The target was Cas2 from Bacillota, a CRISPR-associated endoribonuclease. Its site was a largely nonpolar stretch of β-strands, bordered by loops and charged side chains.

Target sequence: MSGKMKYYLVCYDIREPKRWKKCFRLMKGYGERIQYSVFQCYLSERAMAQLRWELAKILSKEDSLLIAPIYAPDQNKIIQWNMSAEWSPDRERFKTL

Starting minibinder, 63 residues: MLSDKEAMKRMEQIFLGLGGNSELMEAFIKFLARQAKRESSREAKVFRASAEKAEKLFKEMQQ

Predicted structure:
Amino acid sequence: MSGKMKYYLVCYDIREPKRWKKCFRLMKGYGERIQYSVFQCYLSERAMAQLRWELAKILSKEDSLLIAPIYAPDQNKIIQWNMSAEWSPDRERFKTL
Amino acid sequence: MLSDKEAMKRMEQIFLGLGGNSELMEAFIKFLARQAKRESSREAKVFRASAEKAEKLFKEMQQ
């Protein structure tokens, strides 16, 4: 089991106010708030697994949750990639998760 | 606490950081648009602007 740290997007759509507040308090301990219900987290796989377990105890079937690994590269590199279309890094060989 | 402009910039960075995964990018766009409809005035502006920017970038990637 890898102890490697990864960046994650965690965002949720919770309709019930008490569950929303519980989720918000939980998420403040795990990541940086970008906007209401949108967090960027820097976690090991073990910590993410713990977070997922805690979220499952709060969430209901009507709620939505999106968790995705993200690459948070240098801002200039991302801008060049999207503007130029001539960037050809080897990173595509590791895209499949 | 992030300003609106900083929040929008971070949202764009997160969107681009999904690494070209079309399913995840579309899911995030849909989430942003959904939040824009649910939130009152101020938060809605950030979500709406972020959704519009992400959608534009997504379309440009499809060219």
């Amino acid at each position: 089991m890898s102890g490697k740290m990864k960046y994650y997007l965690v965002c949720y759509d919770i309709r019930e106010p008490k569950r929303w507040k519980k989720c918000f308090r939980l998420m403040k301990g795990y990541g940086e708030r970008i906007q209401y219900s949108v967090f960027q987290c820097y976690l090991s796989e073990r910590a993410m697994a713990q977070l997922r377990w805690e979220l499952a105890k709060i969430l209901s079937k009507e709620d939505s949750l999106l968790i995705a690994p993200i690459y948070a590269p240098d801002q200039n590199k991302i801008i060049q990639w999207n503007m130029s279309a001539e960037w050809s890094p080897d990173r595509e060989r590791f895209k499949t998760l | 606490m992030l300003s609106d402009k900083e929040a929008m910039k971070r949202m764009e960075q997160i969107f681009l950081g999904l690494g070209g995964n079309s399913e995840l990018m579309e899911a995030f766009i849909k989430f942003l648009a959904r939040q824009a409809k649910r939130e009152s005035s101020r938060e809605a502006k950030v979500f709406r602007a972020s959704a519009e920017k992400a959608e534009k970038l997504f379309k440009e990637m499809q060219q």

All structures and changes in binding described here were predicted by computer, and none was measured experimentally.

At the start, the binder's first helix laid Met11 and Ile14 on nonpolar target residues, its second set Phe28 and Phe31 around target Cys11, and its third brought Phe47 against target Gln35, Tyr36 and Val38. Each round mutated the working design, the best binder so far, and was compared with it.

## Round 1

Methionine 11 to tryptophan, glycine 17 to tyrosine and arginine 38 to leucine sent computed binding far down. No reliable pose emerged, so the cause was uncertain. Tryptophan may have crowded the place of Met11 against target Ile34, Gln35 and Val38, and leucine could not keep the salt bridge from Arg38 to target Asp13.

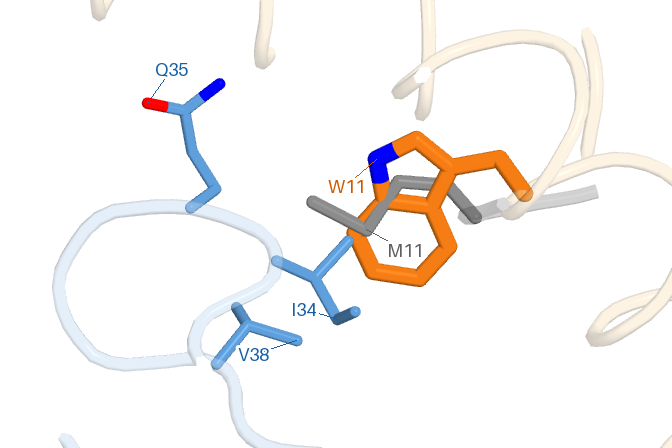
Methionine 11 to tryptophan on the earlier pose, with the old side chain gray, the new one orange, and target Ile34, Gln35 and Val38 blue. The close-ups each come from a single predicted structure, whose polar contacts are dashed; the description keeps to bonds found in a majority of the models.

## Round 2

With glycine 17 to alanine, asparagine 21 to tryptophan and phenylalanine 47 to leucine, the binder ranked far worse. It could not be placed with confidence. Gly17 had made a backbone hydrogen bond with target Tyr71, an approach that might leave little room for even a methyl group, though losing the Phe47 ring could also have mattered.

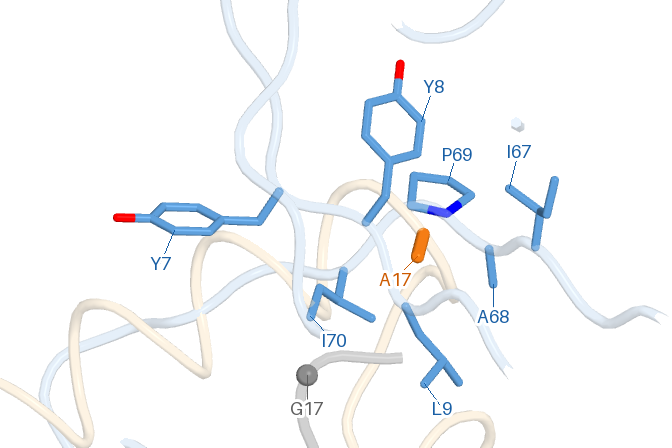
Glycine 17 to alanine on the earlier pose, with target Leu9, Ala68, Pro69 and Ile70.

## Round 3

Glycine 17 to tryptophan, phenylalanine 31 to asparagine and methionine 61 to leucine came out far behind in the prediction. The pose was unresolved. Phe31 had covered target Cys11, Tyr12, Ser37 and Val38, a patch probably ill suited to a small amide. Bulk at position 17 was again a suspect.

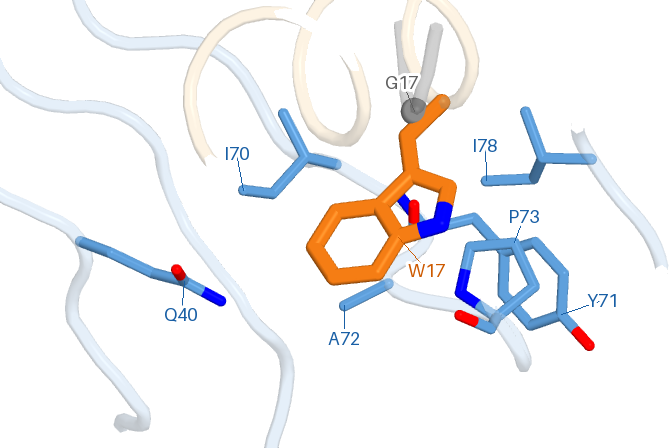
Glycine 17 to tryptophan on the earlier pose, with target Ile70, Tyr71 and Pro73.

## Round 4

After leucine 2 to valine, glutamine 13 to glutamate and phenylalanine 31 to threonine, computed binding fell steeply. No dependable complex was predicted. Gln13 had lacked a steady partner, so suspicion fell on the shortening of Phe31 and of Leu2, which had rested on target Ile34.

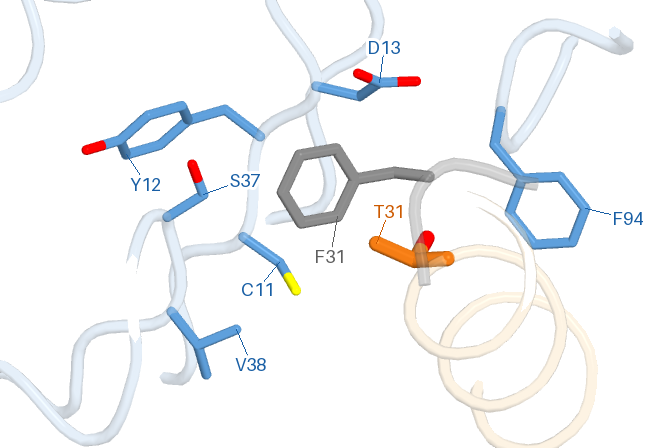
Phenylalanine 31 to threonine, with target Cys11, Tyr12, Ser37 and Val38.

## Round 5

Methionine 11 to isoleucine, phenylalanine 31 to methionine and methionine 61 to serine ranked far worse. Ile11 kept the old partners, but the binder shifted, and Met31 left target Ser37 and Val38 for Asp13, Ser64 and Leu66. Phe47 also lost target Val38. A flexible chain may have seated the helix less well than a flat ring.

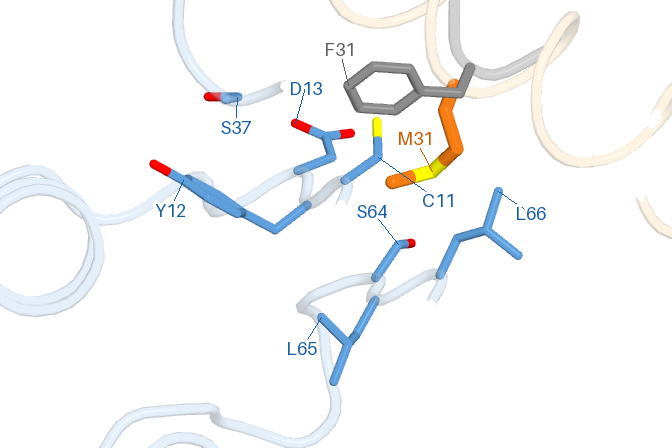
Phenylalanine 31 to methionine, with target Cys11, Tyr12, Asp13, Ser64 and Leu66.

## Round 6

Arginine 10 to histidine, glutamine 35 to histidine and phenylalanine 47 to methionine lowered computed binding sharply. The binder's placement became uncertain. Arg10 had formed a salt bridge with target Glu32 and a hydrogen bond with target Gln40, which a shorter, mostly neutral histidine would be unlikely to reproduce.

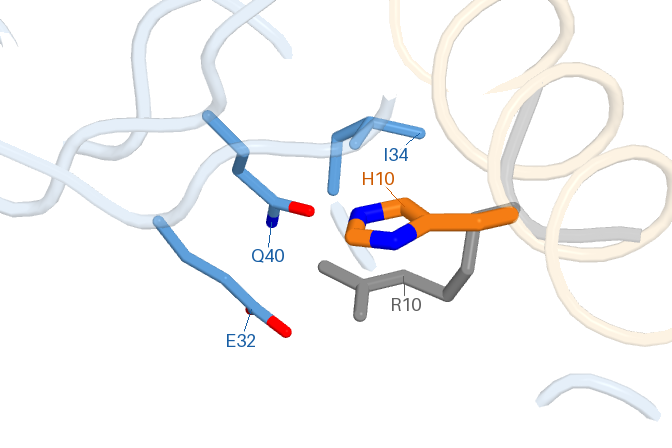
Arginine 10 to histidine on the earlier pose, with target Glu32, Ile34 and Gln40.

## Round 7

Phenylalanine 28 to leucine, paired with glutamate 43 to glutamine, finished far behind in the prediction. Leu28 still reached target Leu9 and Leu66 but no longer Cys11, while Gln43 stayed on target Tyr36. Phe47 lost target Val38, and new hydrogen bonds elsewhere apparently did not repay the thinner packing.

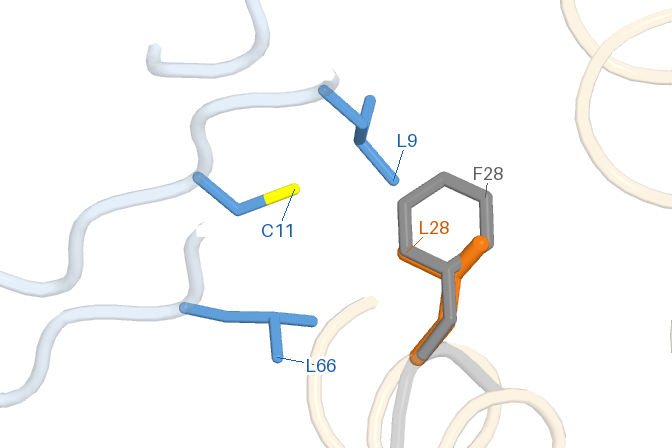
Phenylalanine 28 to leucine on the new pose, with target Leu9, Cys11 and Leu66.

## Round 8

The variant with glutamine 13 to lysine, isoleucine 14 to alanine and arginine 38 to alanine ranked far worse. It had no trustworthy pose. The alanines removed side chains that had covered target Leu9 and Ile70 and paired with target Asp13, and either loss could have been costly.

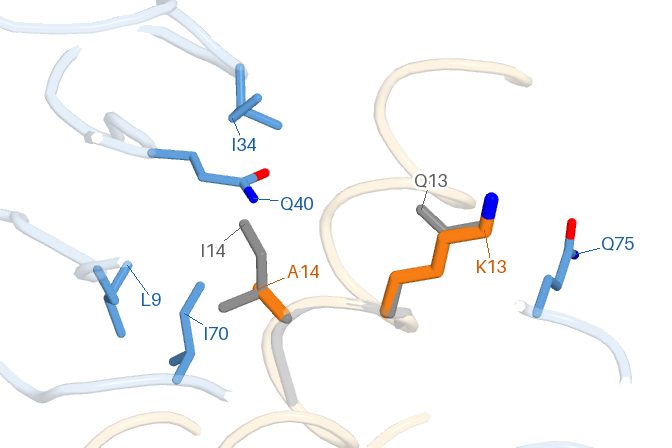
Isoleucine 14 to alanine and glutamine 13 to lysine on the earlier pose, with target Leu9, Ile34 and Ile70.

## Round 9

Leucine 2 to methionine and methionine 61 to glutamate brought computed binding down. Met2 still lay on target Ile34, position 61 had no steady contact, and binder Glu43 gained a salt bridge with target Arg33. The contacts did not explain the decline.

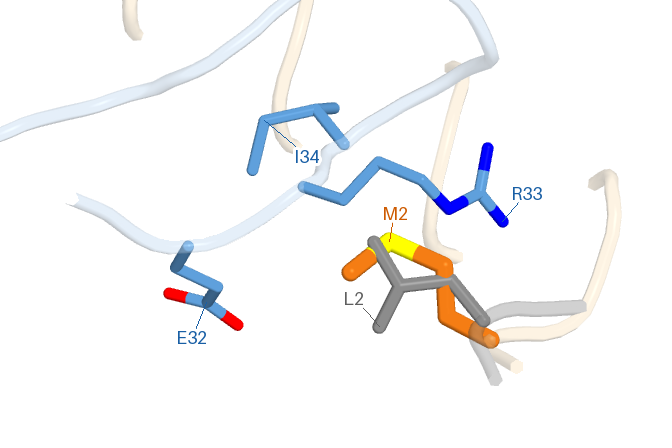
Leucine 2 to methionine on the new pose, with target Glu32, Arg33 and Ile34.

## Round 10

Isoleucine 14 to glutamine and leucine 18 to tyrosine ranked far worse, leaving the starting sequence as the working design. The pose was uncertain, but glutamine probably suited nonpolar target Leu9 and Ile70 poorly. Tyrosine also added bulk where Leu18 had only grazed target Ala68 and Pro69.

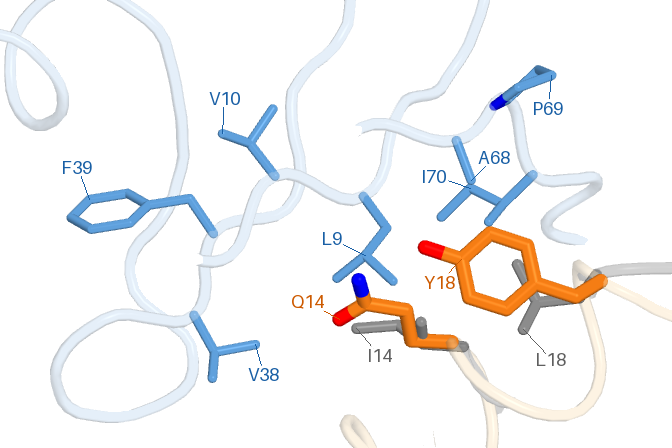
Isoleucine 14 to glutamine and leucine 18 to tyrosine on the earlier pose, with target Leu9, Ala68, Pro69 and Ile70.

## Round 11

Glutamate 39 to glutamine and glutamate 43 to aspartate came out ahead in the prediction, and both entered the working design. In a shifted pose, loop residue 39, previously without a steady partner, settled against target Tyr36 as the shorter Asp43 drew back from it. A neutral amide may lie beside that ring more readily than a carboxylate, though neither mutation was tested alone.

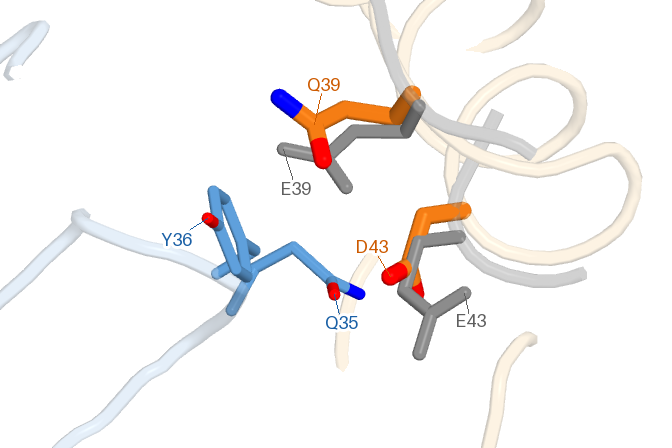
Glutamate 43 to aspartate and glutamate 39 to glutamine, with target Gln35 and Tyr36.

## Round 12

With lysine 9 to glutamate, leucine 24 to alanine and glutamine 35 to methionine, computed binding went up, and all three were carried forward. The pose moved again. Met35 pressed against target Asp13 and Tyr36, which the glutamine had only brushed, while Ala24 eased off target Ala68 and Glu9 had no steady contact. The added packing was a plausible but unproven source of the gain.

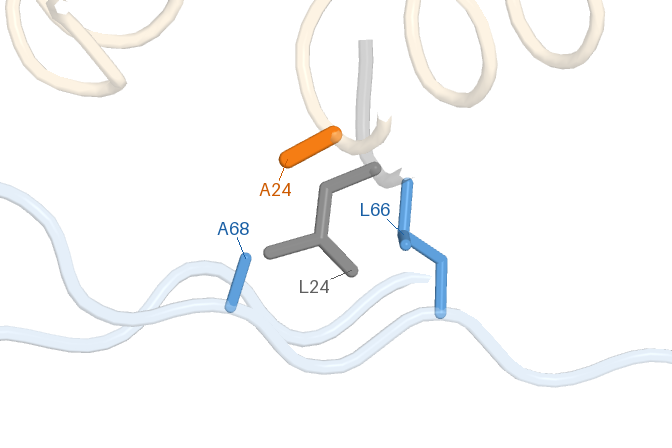
Leucine 24 to alanine, with target Leu66 and Ala68.

## Round 13

Alanine 24 to isoleucine, phenylalanine 31 to tryptophan and glutamine 39 to valine ranked far worse than the new working design. Ile24 reached target Ala68, Trp31 added target Ser37, and Val39 stayed on target Tyr36. Yet the binder shifted and its Ala27 left target Leu66, suggesting that the larger side chains displaced the second helix.

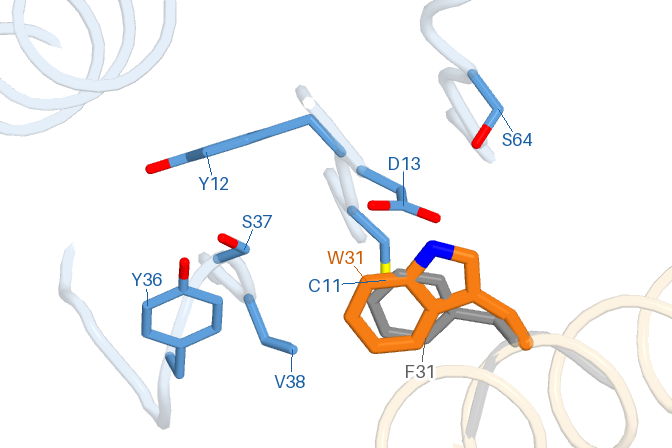
Phenylalanine 31 to tryptophan on the new pose, with target Cys11, Tyr12, Ser37 and Val38.

## Round 14

Arginine 10 to glutamate, arginine 34 to lysine and phenylalanine 47 to leucine drove computed binding far down. Lys34 preserved the salt bridge to target Asp13. Glu10, however, lost the links to target Glu32 and Gln40, and Leu47 had no lasting contact, making the charge reversal and the missing ring the likelier causes.

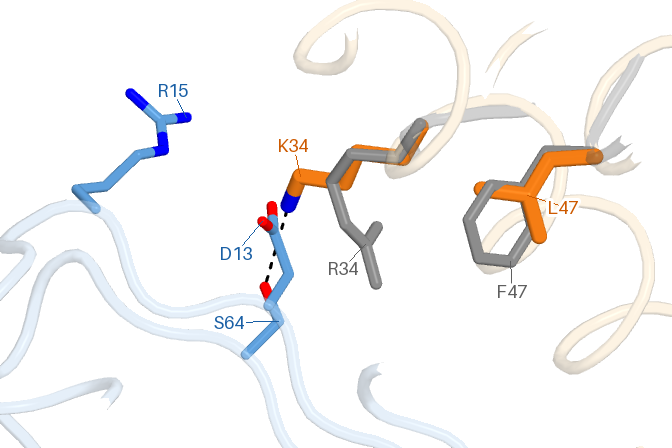
Arginine 34 to lysine and phenylalanine 47 to leucine on the new pose, with target Asp13, Arg15 and Ser64.

## Round 15

Methionine 11 to leucine, leucine 32 to asparagine and aspartate 43 to asparagine fell far behind in the prediction. Leu11 traded target Gln35 and Val38 for Ile34, perhaps lacking methionine's reach, while Asn43 met target Tyr36. Position 32 had no steady target contact, but asparagine there may have unsettled the binder's own fold.

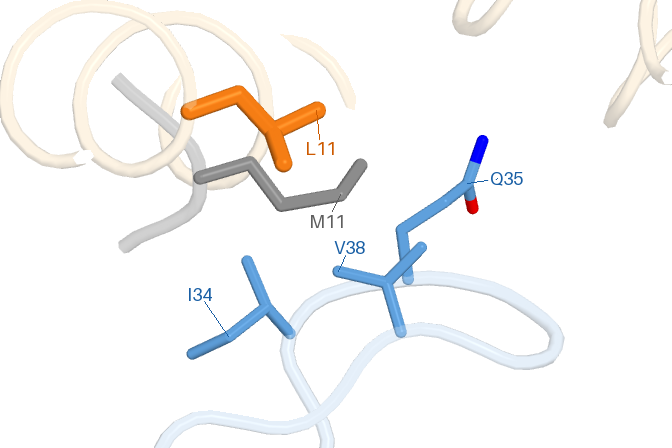
Methionine 11 to leucine, with target Ile34, Gln35 and Val38.

## Round 16

Leucine 2 to asparagine with arginine 38 to isoleucine ranked worse. Asn2 let go of target Ile34, Ile38 could not form the salt bridge to target Asp13, and Met35 lost target Tyr36. Removing a positive charge near target Arg15 was apparently too little compensation.

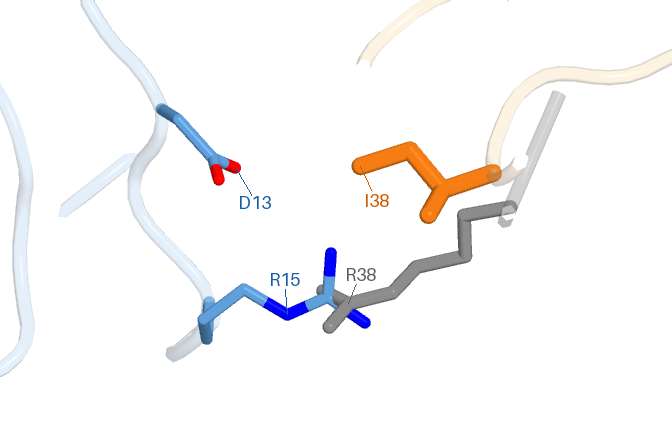
Arginine 38 to isoleucine, with target Asp13 and Arg15.

## Round 17

Following serine 22 to proline, alanine 24 to leucine and phenylalanine 47 to tyrosine, computed binding went down. Leu24 regained target Ala68, but the pose shifted, and binder residues 35, 39 and 47 all lost their packing against target Tyr36. The added hydroxyl, the proline or the larger leucine could each have prompted the movement.

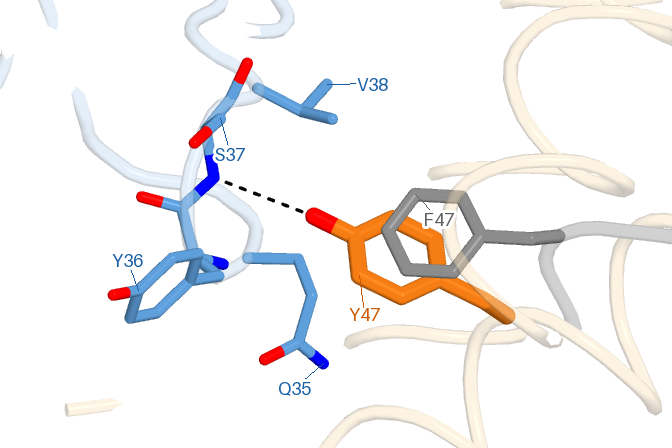
Phenylalanine 47 to tyrosine, with target Gln35, Tyr36 and Val38.

## Round 18

Methionine 35 to asparagine and arginine 38 to tryptophan came out far behind in the prediction. Asn35 only skimmed target Tyr36, and Trp38 found no steady partner. Both positions had engaged target Asp13, so the combined loss of packing and charge pairing probably explained the drop.

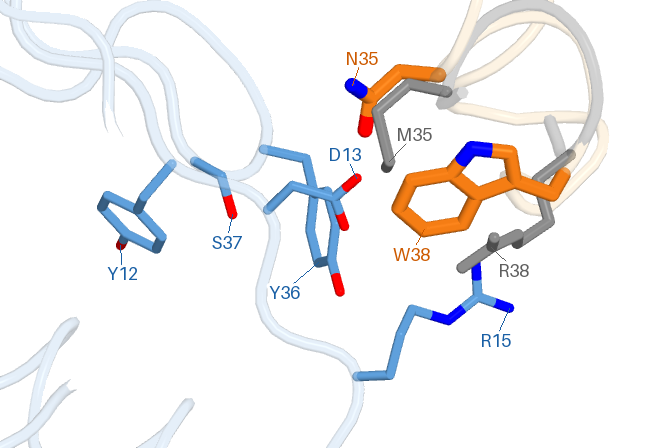
Methionine 35 to asparagine and arginine 38 to tryptophan, with target Asp13, Arg15 and Tyr36.

## The final design

The working design from round 12 ranked best overall. It differed from the start by lysine 9 to glutamate, leucine 24 to alanine, glutamine 35 to methionine, glutamate 39 to glutamine and glutamate 43 to aspartate.

Final sequence: MLSDKEAMERMEQIFLGLGGNSEAMEAFIKFLARMAKRQSSRDAKVFRASAEKAEKLFKEMQQ

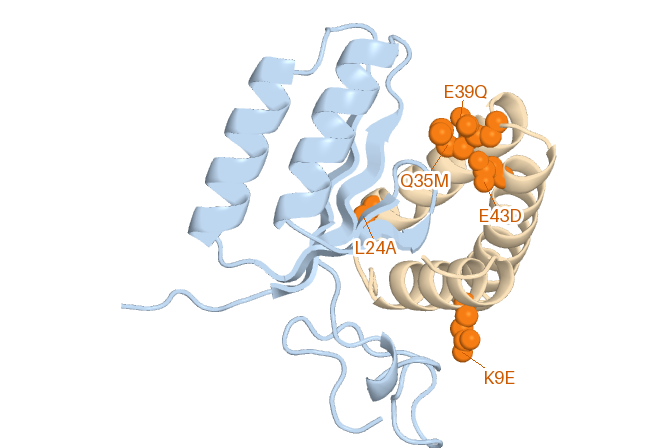
The final complex, with the target pale blue, the binder pale orange and the side chains that differ from the start as orange spheres.

Because mutations always came in groups, preferences at single positions remained inferences. The predictions favored a closely fitted nonpolar center: binder Met11 and Phe47 against target Gln35 and Val38, Ile14 against target Leu9 and Ile70, and Phe28 and Phe31 around target Cys11. At the edges they favored Leu2 on target Ile34, Gly17 against the backbone of target Tyr71, and long, uncharged Met35 and Gln39 beside target Tyr36. They also favored positive charges facing the target's acids, with Arg10 at target Glu32 and Arg34 and Arg38 at target Asp13.

The changes to avoid, by the same predictions, were replacing the interface phenylalanines, even with larger rings, putting small or polar residues in the center, adding branching at position 11 or bulk at positions 17 and 24, and giving up the salt bridges.